An aspartate in a loop, next to a glutamate and followed by a glycine, marks this site on the molybdopterin synthase sulfur carrier subunit from Actinomycetota. The binder is a nanobody of 122 residues.

Target sequence: MAKALVRLPVGIAGPEGPARLECEGRTVGDALAACVAGQPRLRTRIFREDGSVWVGIFVNGHNIRQGGGLDTPLRDGDEIRLLPPIAGG

Starting nanobody: QVQLQESGGGLVQAGDSLRLSCTTSGSISSSMRFGWFRQAPGEEREFGASIFFADFANYADSVKGRFTISRDNAKNTVYLQMNSLKAEDTAVYYCAADRAWFSSGESAYKYWGQGTQVTVSS

Backbone model:
């Protein structure tokens, strides 16, 4: 179990939601699940109905999509930054 | 590599309950998504239920309220509890899994079992 700092832009947290949360987990996925357990409104802001992720996720500045995805391991003090979906293509 | 094996199918009467099991081999993490799909004769395979992060479940409207997906990570097993079975639930039931966290839809499921037959008679 690692304590990670999750940074939430206003587009994800909402105008009155927290900009930062401490969430525990062995992996990015576990930590995000813990965040949602404590802040249930985040579920639909991070995950589609089928459980897929529609936000960008960076751990210590690295995009998890190009690495271990949600199985990316965490250490205490790691920073998880969420970014809103990028429009269009 | 993940391999899936369904069990627990059989012949039951309408109104009965049945629990399907999907035993997994390989490394299972809380971030894997598991799903149950079904295919009746002459029909396209359809989504039934999925489980993600253990706490998130999603169900097709046709089974919502009657079916419950769950998992036991210590046993590497995903379950589908089917209550109040109807004749139209007759199908081959498939367990499926994926690690395609950023892709949605049935096509994201990479790993599939061989299926188990469920037959509901009136």
């Amino acid at each position: 179990m690692a304590k990670a700092l999750v940074r939430l832009p206003v587009g994800i947290a909402g105008p009155e939601g927290p900009a930062r949360l401490e969430c525990e987990g062995r992996t990015v996925g576990d930590a995000l699940a813990a965040c949602v357990a404590g802040q249930p409104r985040l579920r639909t802001r991070i995950f589609r109905e089928d459980g897929s992720v529609w936000v960008g996720i960076f751990v210590n500045g690295h995009n998890i999509r190009q690495g271990g995805g949600l199985d990316t391991p965490l250490r205490d003090g790691d920073e998880i930054r969420l970014l809103p979906p990028i429009a269009g293509g | 590599q993940v391999q899936l094996q369904e069990s627990g199918g059989g012949l039951v009467q309408a109104g009965d309950s049945l629990r399907l099991s999907c035993t997994t081999s390989g490394s299972i993490s809380s971030s894997m998504r598991f799903g149950w799909f079904r295919q009746a004769p002459g029909e396209e395979r359809e989504f039934g239920a999925s489980i993600f992060f253990a706490d998130f479940a999603n169900y097709a409207d046709s089974v919502k309220g009657r079916f419950t997906i769950s998992r036991d990570n210590a046993k590497n097993t995903v379950y589908l509890q089917m209550n109040s079975l109807k004749a139209e639930d007759t199908a081959v039931y498939y367990c499926a899994a994926d690690r395609a966290w950023f892709s949605s839809g049935e096509s994201a499921y990479k790993y599939w079992g061989q299926g188990t037959q469920v037959t509901v008679s009136s």

Both chains are numbered sequentially, without antibody conventions. The aspartate is the target's Asp50, initially paired with the binder's Arg33. All structures and mutational effects here are computed, not measured. Each step mutates the template, the best design so far, and is judged against it.

## Step 1: Phe102Met

Phe102, in the binder's CDR3, rests against the target's Val53, Ile64 and Arg65. Phe102Met is flagged for a large predicted loss of affinity. The complex has no reliable pose, so methionine's contacts are unknown. A flexible chain may be a poor substitute for a flat ring here.

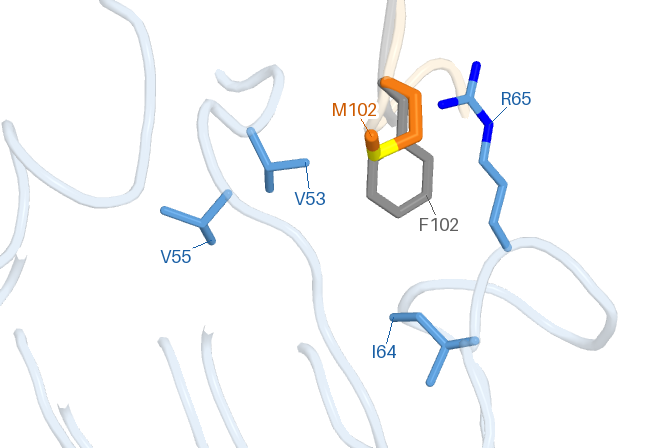
Phe102Met near the target's Val53, Ile64 and Arg65, with the old side chain gray, the new one orange and target residues blue. Each close-up shows one of several predicted models, with close polar atoms joined by dashes; the text counts only contacts that most of the models share.

## Step 2: Phe56Val

Phe56, in CDR2, lies against the target's Val36 and Arg43. The thing to know about Phe56Val is that it weakens the modelled interaction. Valine only grazes the target's Arg43, Glu49 and Gly51, and the binder's Arg33 loses its hydrogen bond to the Asp50 backbone. The side chain is probably too short to cover this surface.

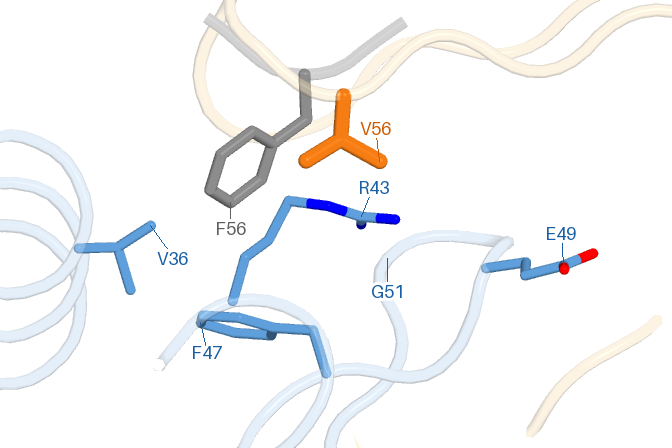
Phe56Val with the target's Val36, Arg43, Glu49 and Gly51.

## Step 3: Phe102Asp

The ring covering the target's Val53, Ile64 and Arg65 now becomes a carboxylate. Taken on its own, Phe102Asp is predicted to disfavor binding strongly. Again no dependable pose emerges. Any attraction to Arg65 presumably cannot repay losing the ring and setting a charge against nonpolar side chains.

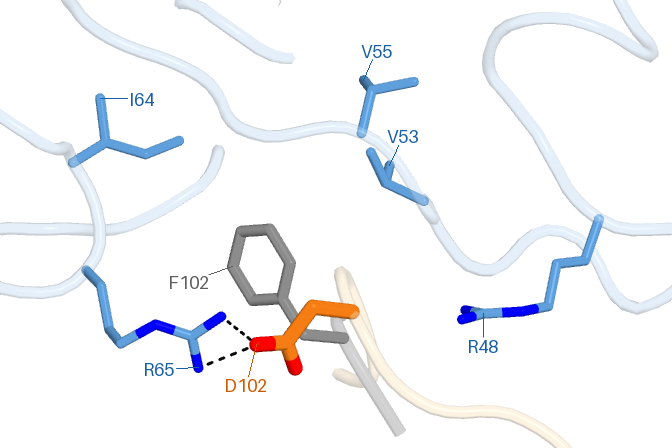
Phe102Asp beside the target's Val53, Ile64 and Arg65.

## Step 4: Phe53Met

Phe53, in CDR2, nestles among the target's Gly29, Ala33, Phe47 and Leu70. For Phe53Met, the computed binding verdict is unfavorable. Methionine keeps only Gly29, although the binder gains contacts elsewhere, including a backbone hydrogen bond from Phe102 to the target's Arg48. The slimmer chain seems to underfill this hydrophobic patch.

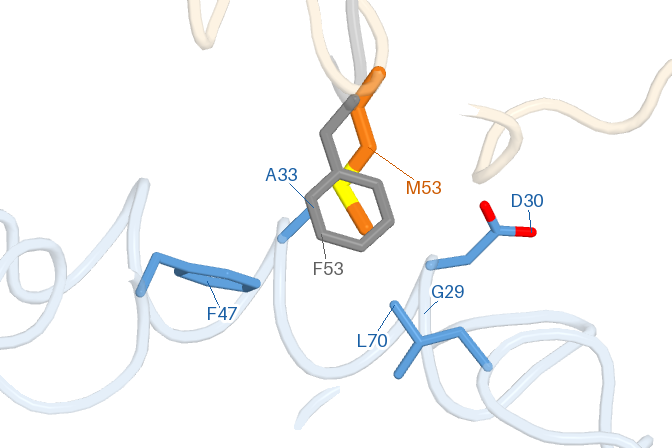
Phe53Met among the target's Gly29, Ala33, Phe47 and Leu70.

## Step 5: Ser30Phe

Ser30, in CDR1, makes a hydrogen bond to the target's Asp30. Ser30Phe draws a flag for a predicted drop in affinity. Its placement is too uncertain to read contacts from, but a bulky nonpolar ring plausibly sits badly beside a carboxylate. The starting design remains the template.

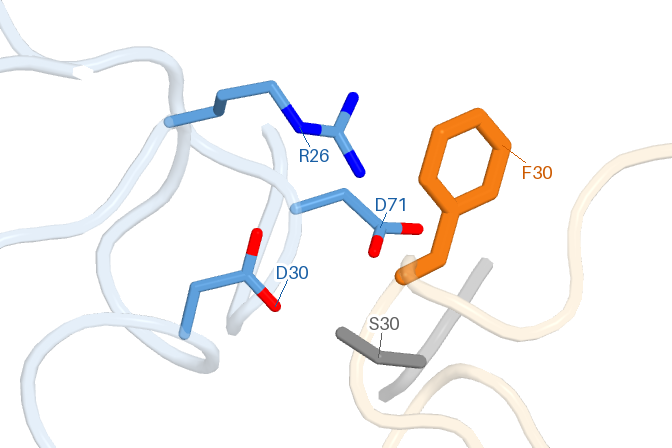
Ser30Phe near the target's Arg26, Asp30 and Asp71.

## Step 6: Ala54Leu

Ala54, in CDR2, has no consistent contact with the target. Ala54Leu is predicted to strengthen the interaction, and it enters the template.

Leucine reaches the target's Ala33, Val36 and Phe47, while its backbone hydrogen-bonds to Arg43. Its neighbors adjust: the binder's Phe56 gains Asp50 and Gly51, and Phe52 trades Phe47 for the target's Ser52. Filling unused hydrophobic space likely explains the gain, which comes even though the binder's Arg33 gives up its salt bridge and hydrogen bond to Asp50.

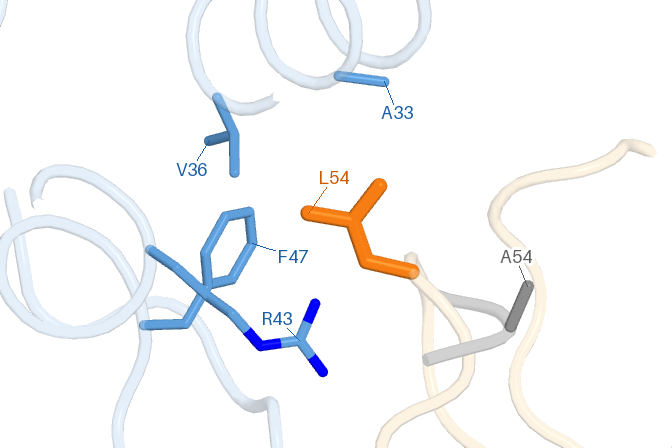
Ala54Leu with the target's Ala33, Val36, Arg43 and Phe47, the old binder laid onto the new pose.

## Step 7: Phe53Trp

In the new template, Phe53 touches the target's Gly29, Phe47 and Leu70. By itself, Phe53Trp appears in the model to disfavor binding heavily. Tryptophan keeps those partners and adds a hydrogen bond to the Gly29 backbone, and the binder's Arg33 regains Asp50. However, the binder's Leu54 loses Val36, and Phe52 leaves Asp50 and Ser52. The larger ring may push its neighbors out of place.

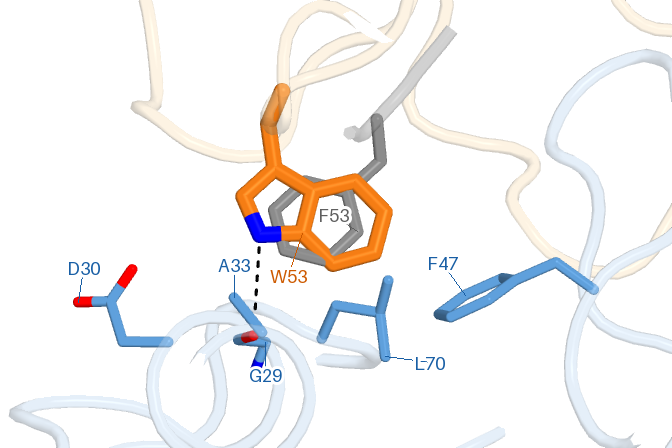
Phe53Trp against the target's Gly29, Phe47 and Leu70.

## Step 8: Phe102Met with Leu54 present

Phe102 still covers the target's Val53, Ile64 and Arg65, and its backbone now hydrogen-bonds to Arg48. On this template, the predicted verdict on Phe102Met is strongly unfavorable. Once more the pose is unresolved, suggesting that better packing in CDR2 cannot make up for the missing CDR3 ring.

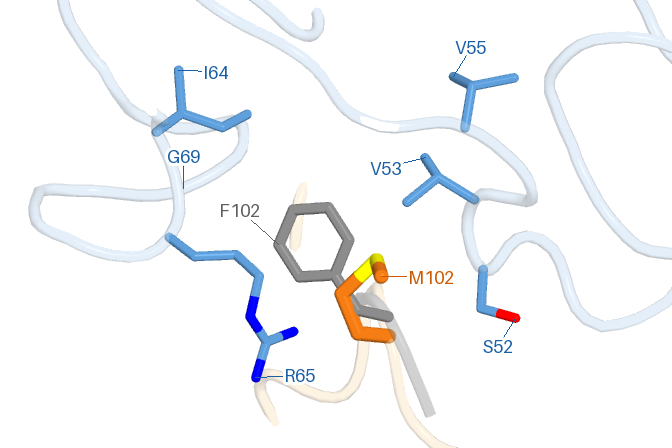
Phe102Met with the target's Val53, Ile64, Arg65 and Gly69.

## Step 9: Phe102Trp

The same phenylalanine, lying on the target's Val53, Ile64 and Arg65, is enlarged. Phe102Trp registers as making little difference to predicted affinity, and the template keeps phenylalanine. Tryptophan retains that packing, extends to Ile57 and Gly69, and hydrogen-bonds to the Val55 backbone. Meanwhile the binder's Ser31 loses its bond to Asp71, and Phe52 shifts. Given the methionine and aspartate results, the position seems to need an aromatic ring, with some freedom in size.

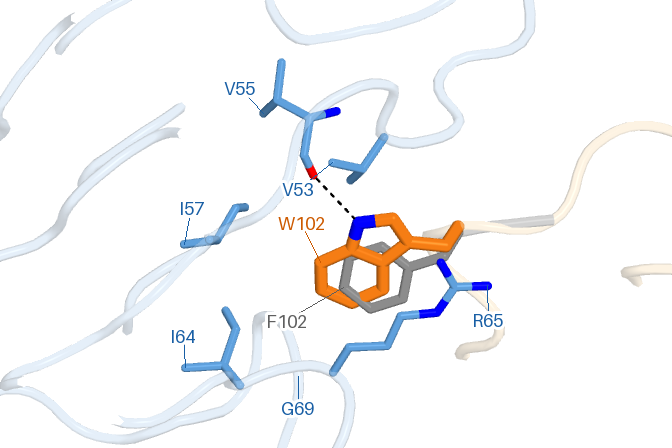
Phe102Trp with the target's Val53, Val55, Ile57, Ile64, Arg65 and Gly69.

## Step 10: Ser30Tyr

The binder's Ser30, hydrogen-bonded to the target's Asp30, receives a ring that also bears a hydroxyl. Ser30Tyr greatly weakens the modelled interaction. Tyrosine only brushes Asp30, and distant hydrogen bonds disappear, from the binder's Asn58 to Asp50 and from Phe102 to Arg48. Together with Ser30Phe, this suggests that bulk here disturbs how the whole nanobody sits.

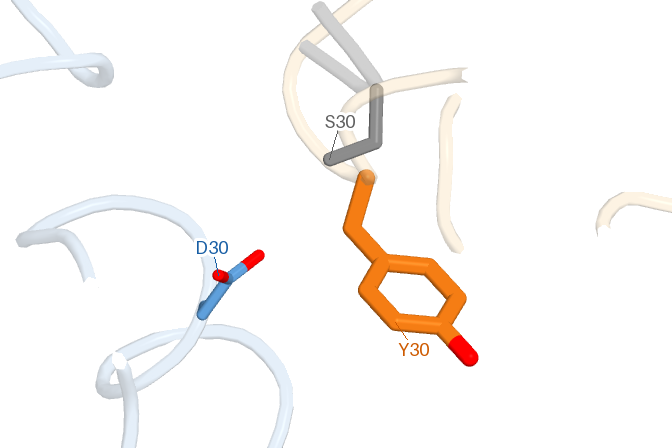
Ser30Tyr beside the target's Asp30.

## Step 11: Phe52Val

Phe52, in CDR2, lies along the target's Asp50, Gly51 and Ser52. Considered alone, Phe52Val is expected to disfavor binding sharply. Valine touches only Gly51, the binder's Leu54 loses its bond to Arg43, and Phe56 withdraws from Asp50 and Gly51. A short side chain apparently cannot reach along the target's loop or support the neighboring contacts.

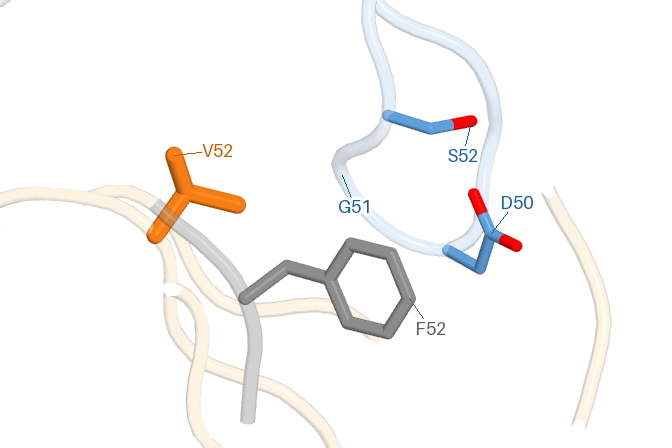
Phe52Val facing the target's Asp50, Gly51 and Ser52.

## Step 12: Phe53Tyr

A hydroxyl is added to the binder ring that meets the target's Gly29, Phe47 and Leu70. Looking at Phe53Tyr, the computed verdict is decidedly unfavorable. Tyrosine holds these contacts and adds Ala33, but the binder's Leu54 loses Phe47, Ser31 loses Leu70, and Phe52 loses Asp50. As with tryptophan, Arg33 recovers its salt bridge to no net benefit. The patch seems closely fitted to phenylalanine, with little allowance for extra length or polarity.

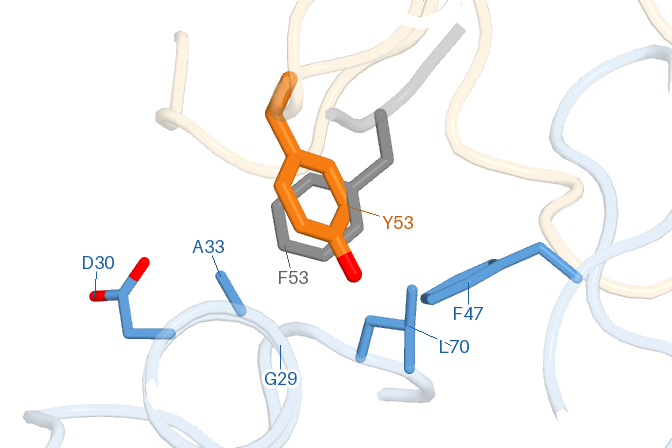
Phe53Tyr among the target's Gly29, Ala33, Phe47 and Leu70.

## Step 13: Phe52Arg

The binder's Phe52 offers only nonpolar contact to the target's Asp50, Gly51 and Ser52. Phe52Arg is flagged for a large predicted gain in affinity, and the template now carries both Leu54 and Arg52.

Arginine still lies against Gly51 and Ser52, and it adds a salt bridge to Asp50 and a hydrogen bond to that residue's backbone. It probably succeeds by combining the reach that valine lacks with a charge that complements the loop. The gain survives the loss of the binder's Ser30 bond to Asp30 and of Leu54's contact with Val36.

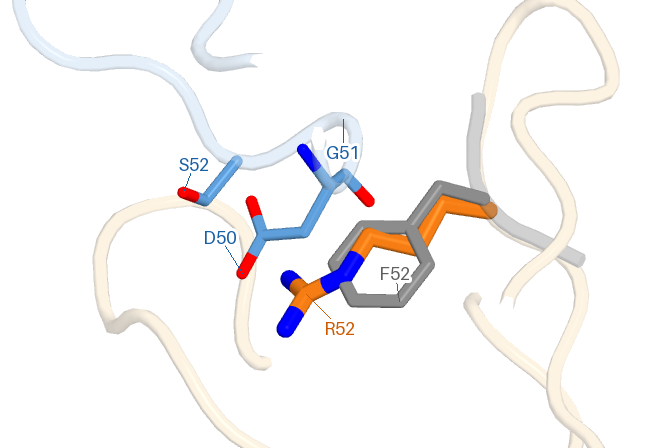
Phe52Arg with the target's Asp50, Gly51 and Ser52.

## Step 14: Ser104Arg

Ser104, in CDR3, hydrogen-bonds to the target's Asp50. Ser104Arg leaves the predicted interaction about as it was, and is not carried forward. The new arginine leans on the target's Arg48, bringing like charges together. The binder's Arg52 loses its salt bridge and Gly105 its backbone bond to Asp50, while Ser30 regains Asp30. These changes may offset one another, though the contacts do not clearly explain so mild a result.

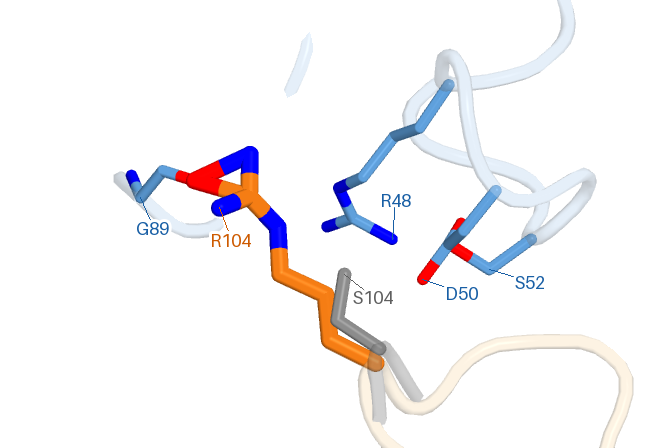
Ser104Arg near the target's Arg48 and Asp50.

## Step 15: Phe56Asp

The binder's Phe56 now spans the target's Arg43, Phe47, Glu49, Asp50 and Gly51. In isolation, Phe56Asp is predicted to disfavor binding severely. Aspartate forms a salt bridge with Arg43, but otherwise keeps only Gly51, and the binder's Leu54 loses its backbone bond to Arg43. An ion pair seems a poor exchange for broad packing, particularly with the acidic Glu49 and Asp50 nearby.

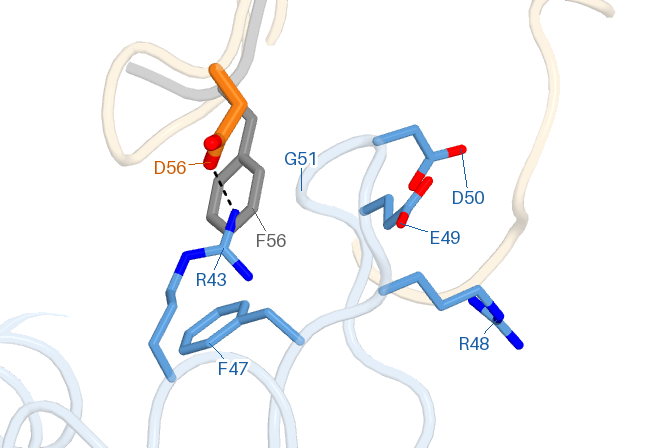
Phe56Asp with the target's Arg43, Phe47, Glu49, Asp50 and Gly51.

## Step 16: Ser31Gly

Ser31, in CDR1, touches the target's Leu70 and hydrogen-bonds to Asp71. The modelled verdict on Ser31Gly is unfavorable. Glycine makes no lasting contact, and added packing of the binder's Arg52 against Asp50 does not compensate. Serine's small polar side chain likely secures this edge, and glycine may also loosen the loop.

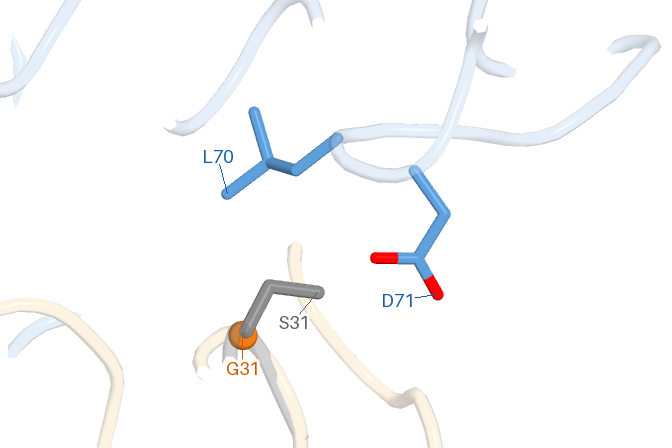
Ser31Gly beside the target's Leu70 and Asp71.

## Step 17: Asn58Thr

Asn58, in CDR2, rests on the target's Asp50 and hydrogen-bonds to its backbone. Asn58Thr shows no clear change in predicted affinity, so asparagine stays. Threonine scarcely reaches Asp50, and the binder's Glu106 comes close to that like-charged residue. The asparagine's bond appears dispensable, perhaps because other binder residues already hold Asp50.

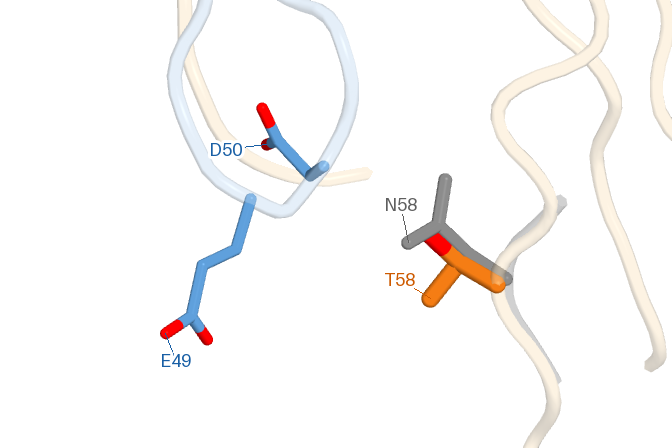
Asn58Thr near the target's Glu49 and Asp50.

## Step 18: Phe56Trp

The binder ring stretching across the target's Arg43, Phe47, Glu49, Asp50 and Gly51 is made larger. Phe56Trp weakens the computed interaction. Tryptophan touches the same residues, so the contacts do not account for the loss. With smaller side chains also faring worse, phenylalanine may simply be the closest match in shape.

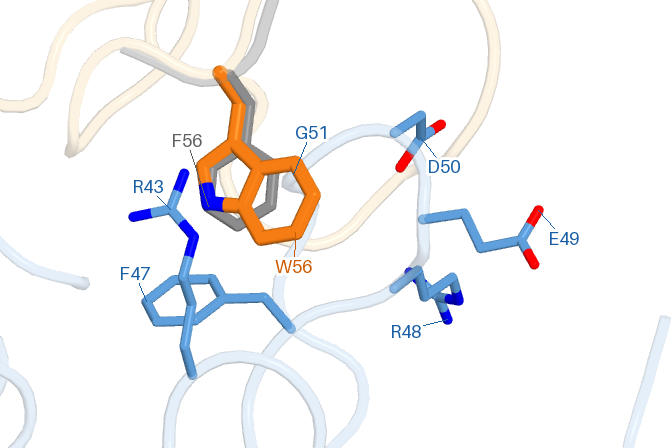
Phe56Trp across the target's Arg43, Phe47, Glu49, Asp50 and Gly51.

## Step 19: Leu54Phe

The binder's Leu54 contacts the target's Ala33 and Phe47, with a backbone hydrogen bond to Arg43. On its own, Leu54Phe is expected to disfavor binding. Phenylalanine keeps the packing and reaches Val36, but the Arg43 bond is gone and the binder's Ser31 leaves Leu70. The ring probably overfills a space that alanine leaves empty and leucine fits.

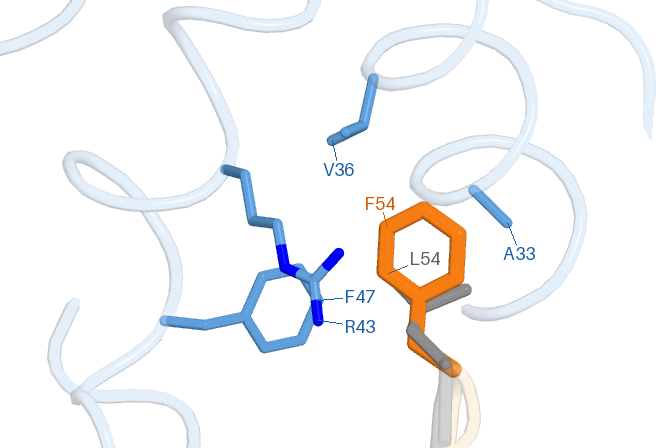
Leu54Phe with the target's Ala33, Val36, Arg43 and Phe47.

## What the target favors

The best design carries Ala54Leu+Phe52Arg. It is predicted to bind far better than the starting nanobody, through a confidently modelled interface.

Final nanobody: QVQLQESGGGLVQAGDSLRLSCTTSGSISSSMRFGWFRQAPGEEREFGASIRFLDFANYADSVKGRFTISRDNAKNTVYLQMNSLKAEDTAVYYCAADRAWFSSGESAYKYWGQGTQVTVSS

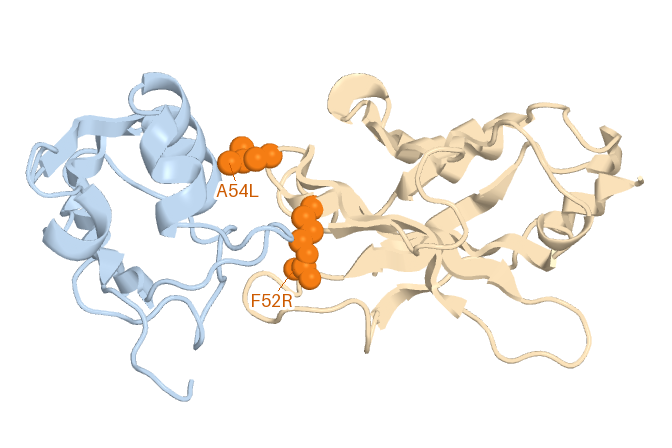
The final complex, with the target pale blue, the binder pale orange and the side chains that differ from the start as orange spheres.

The predictions favor a long, positive side chain at binder position 52, where arginine pairs with the target's Asp50 and lies along its loop. Beside it, they favor closely sized hydrophobic residues around the target's Phe47: phenylalanine at 53, leucine at 54 and phenylalanine at 56. Position 102 needs an aromatic ring over the target's Val53, Ile64 and Arg65, and either phenylalanine or tryptophan serves. In CDR1, serine is preferred at 30 and 31, the latter bonding to the target's Asp71.

The binder's Trp101 also lies along the target's Gly68 to Asp71 stretch, and Arg99 pairs with Asp71, but neither is tested by mutation. Positions 58 and 104 tolerate the substitutions tried.

The predictions argue against rings at 30, glycine at 31, short side chains at 52 and 56, methionine at 53 or 102, aspartate at 56 or 102, and enlarging the favored residues at 53, 54 or 56. On this target, a new hydrogen bond or salt bridge seems to help only when the surrounding packing largely survives.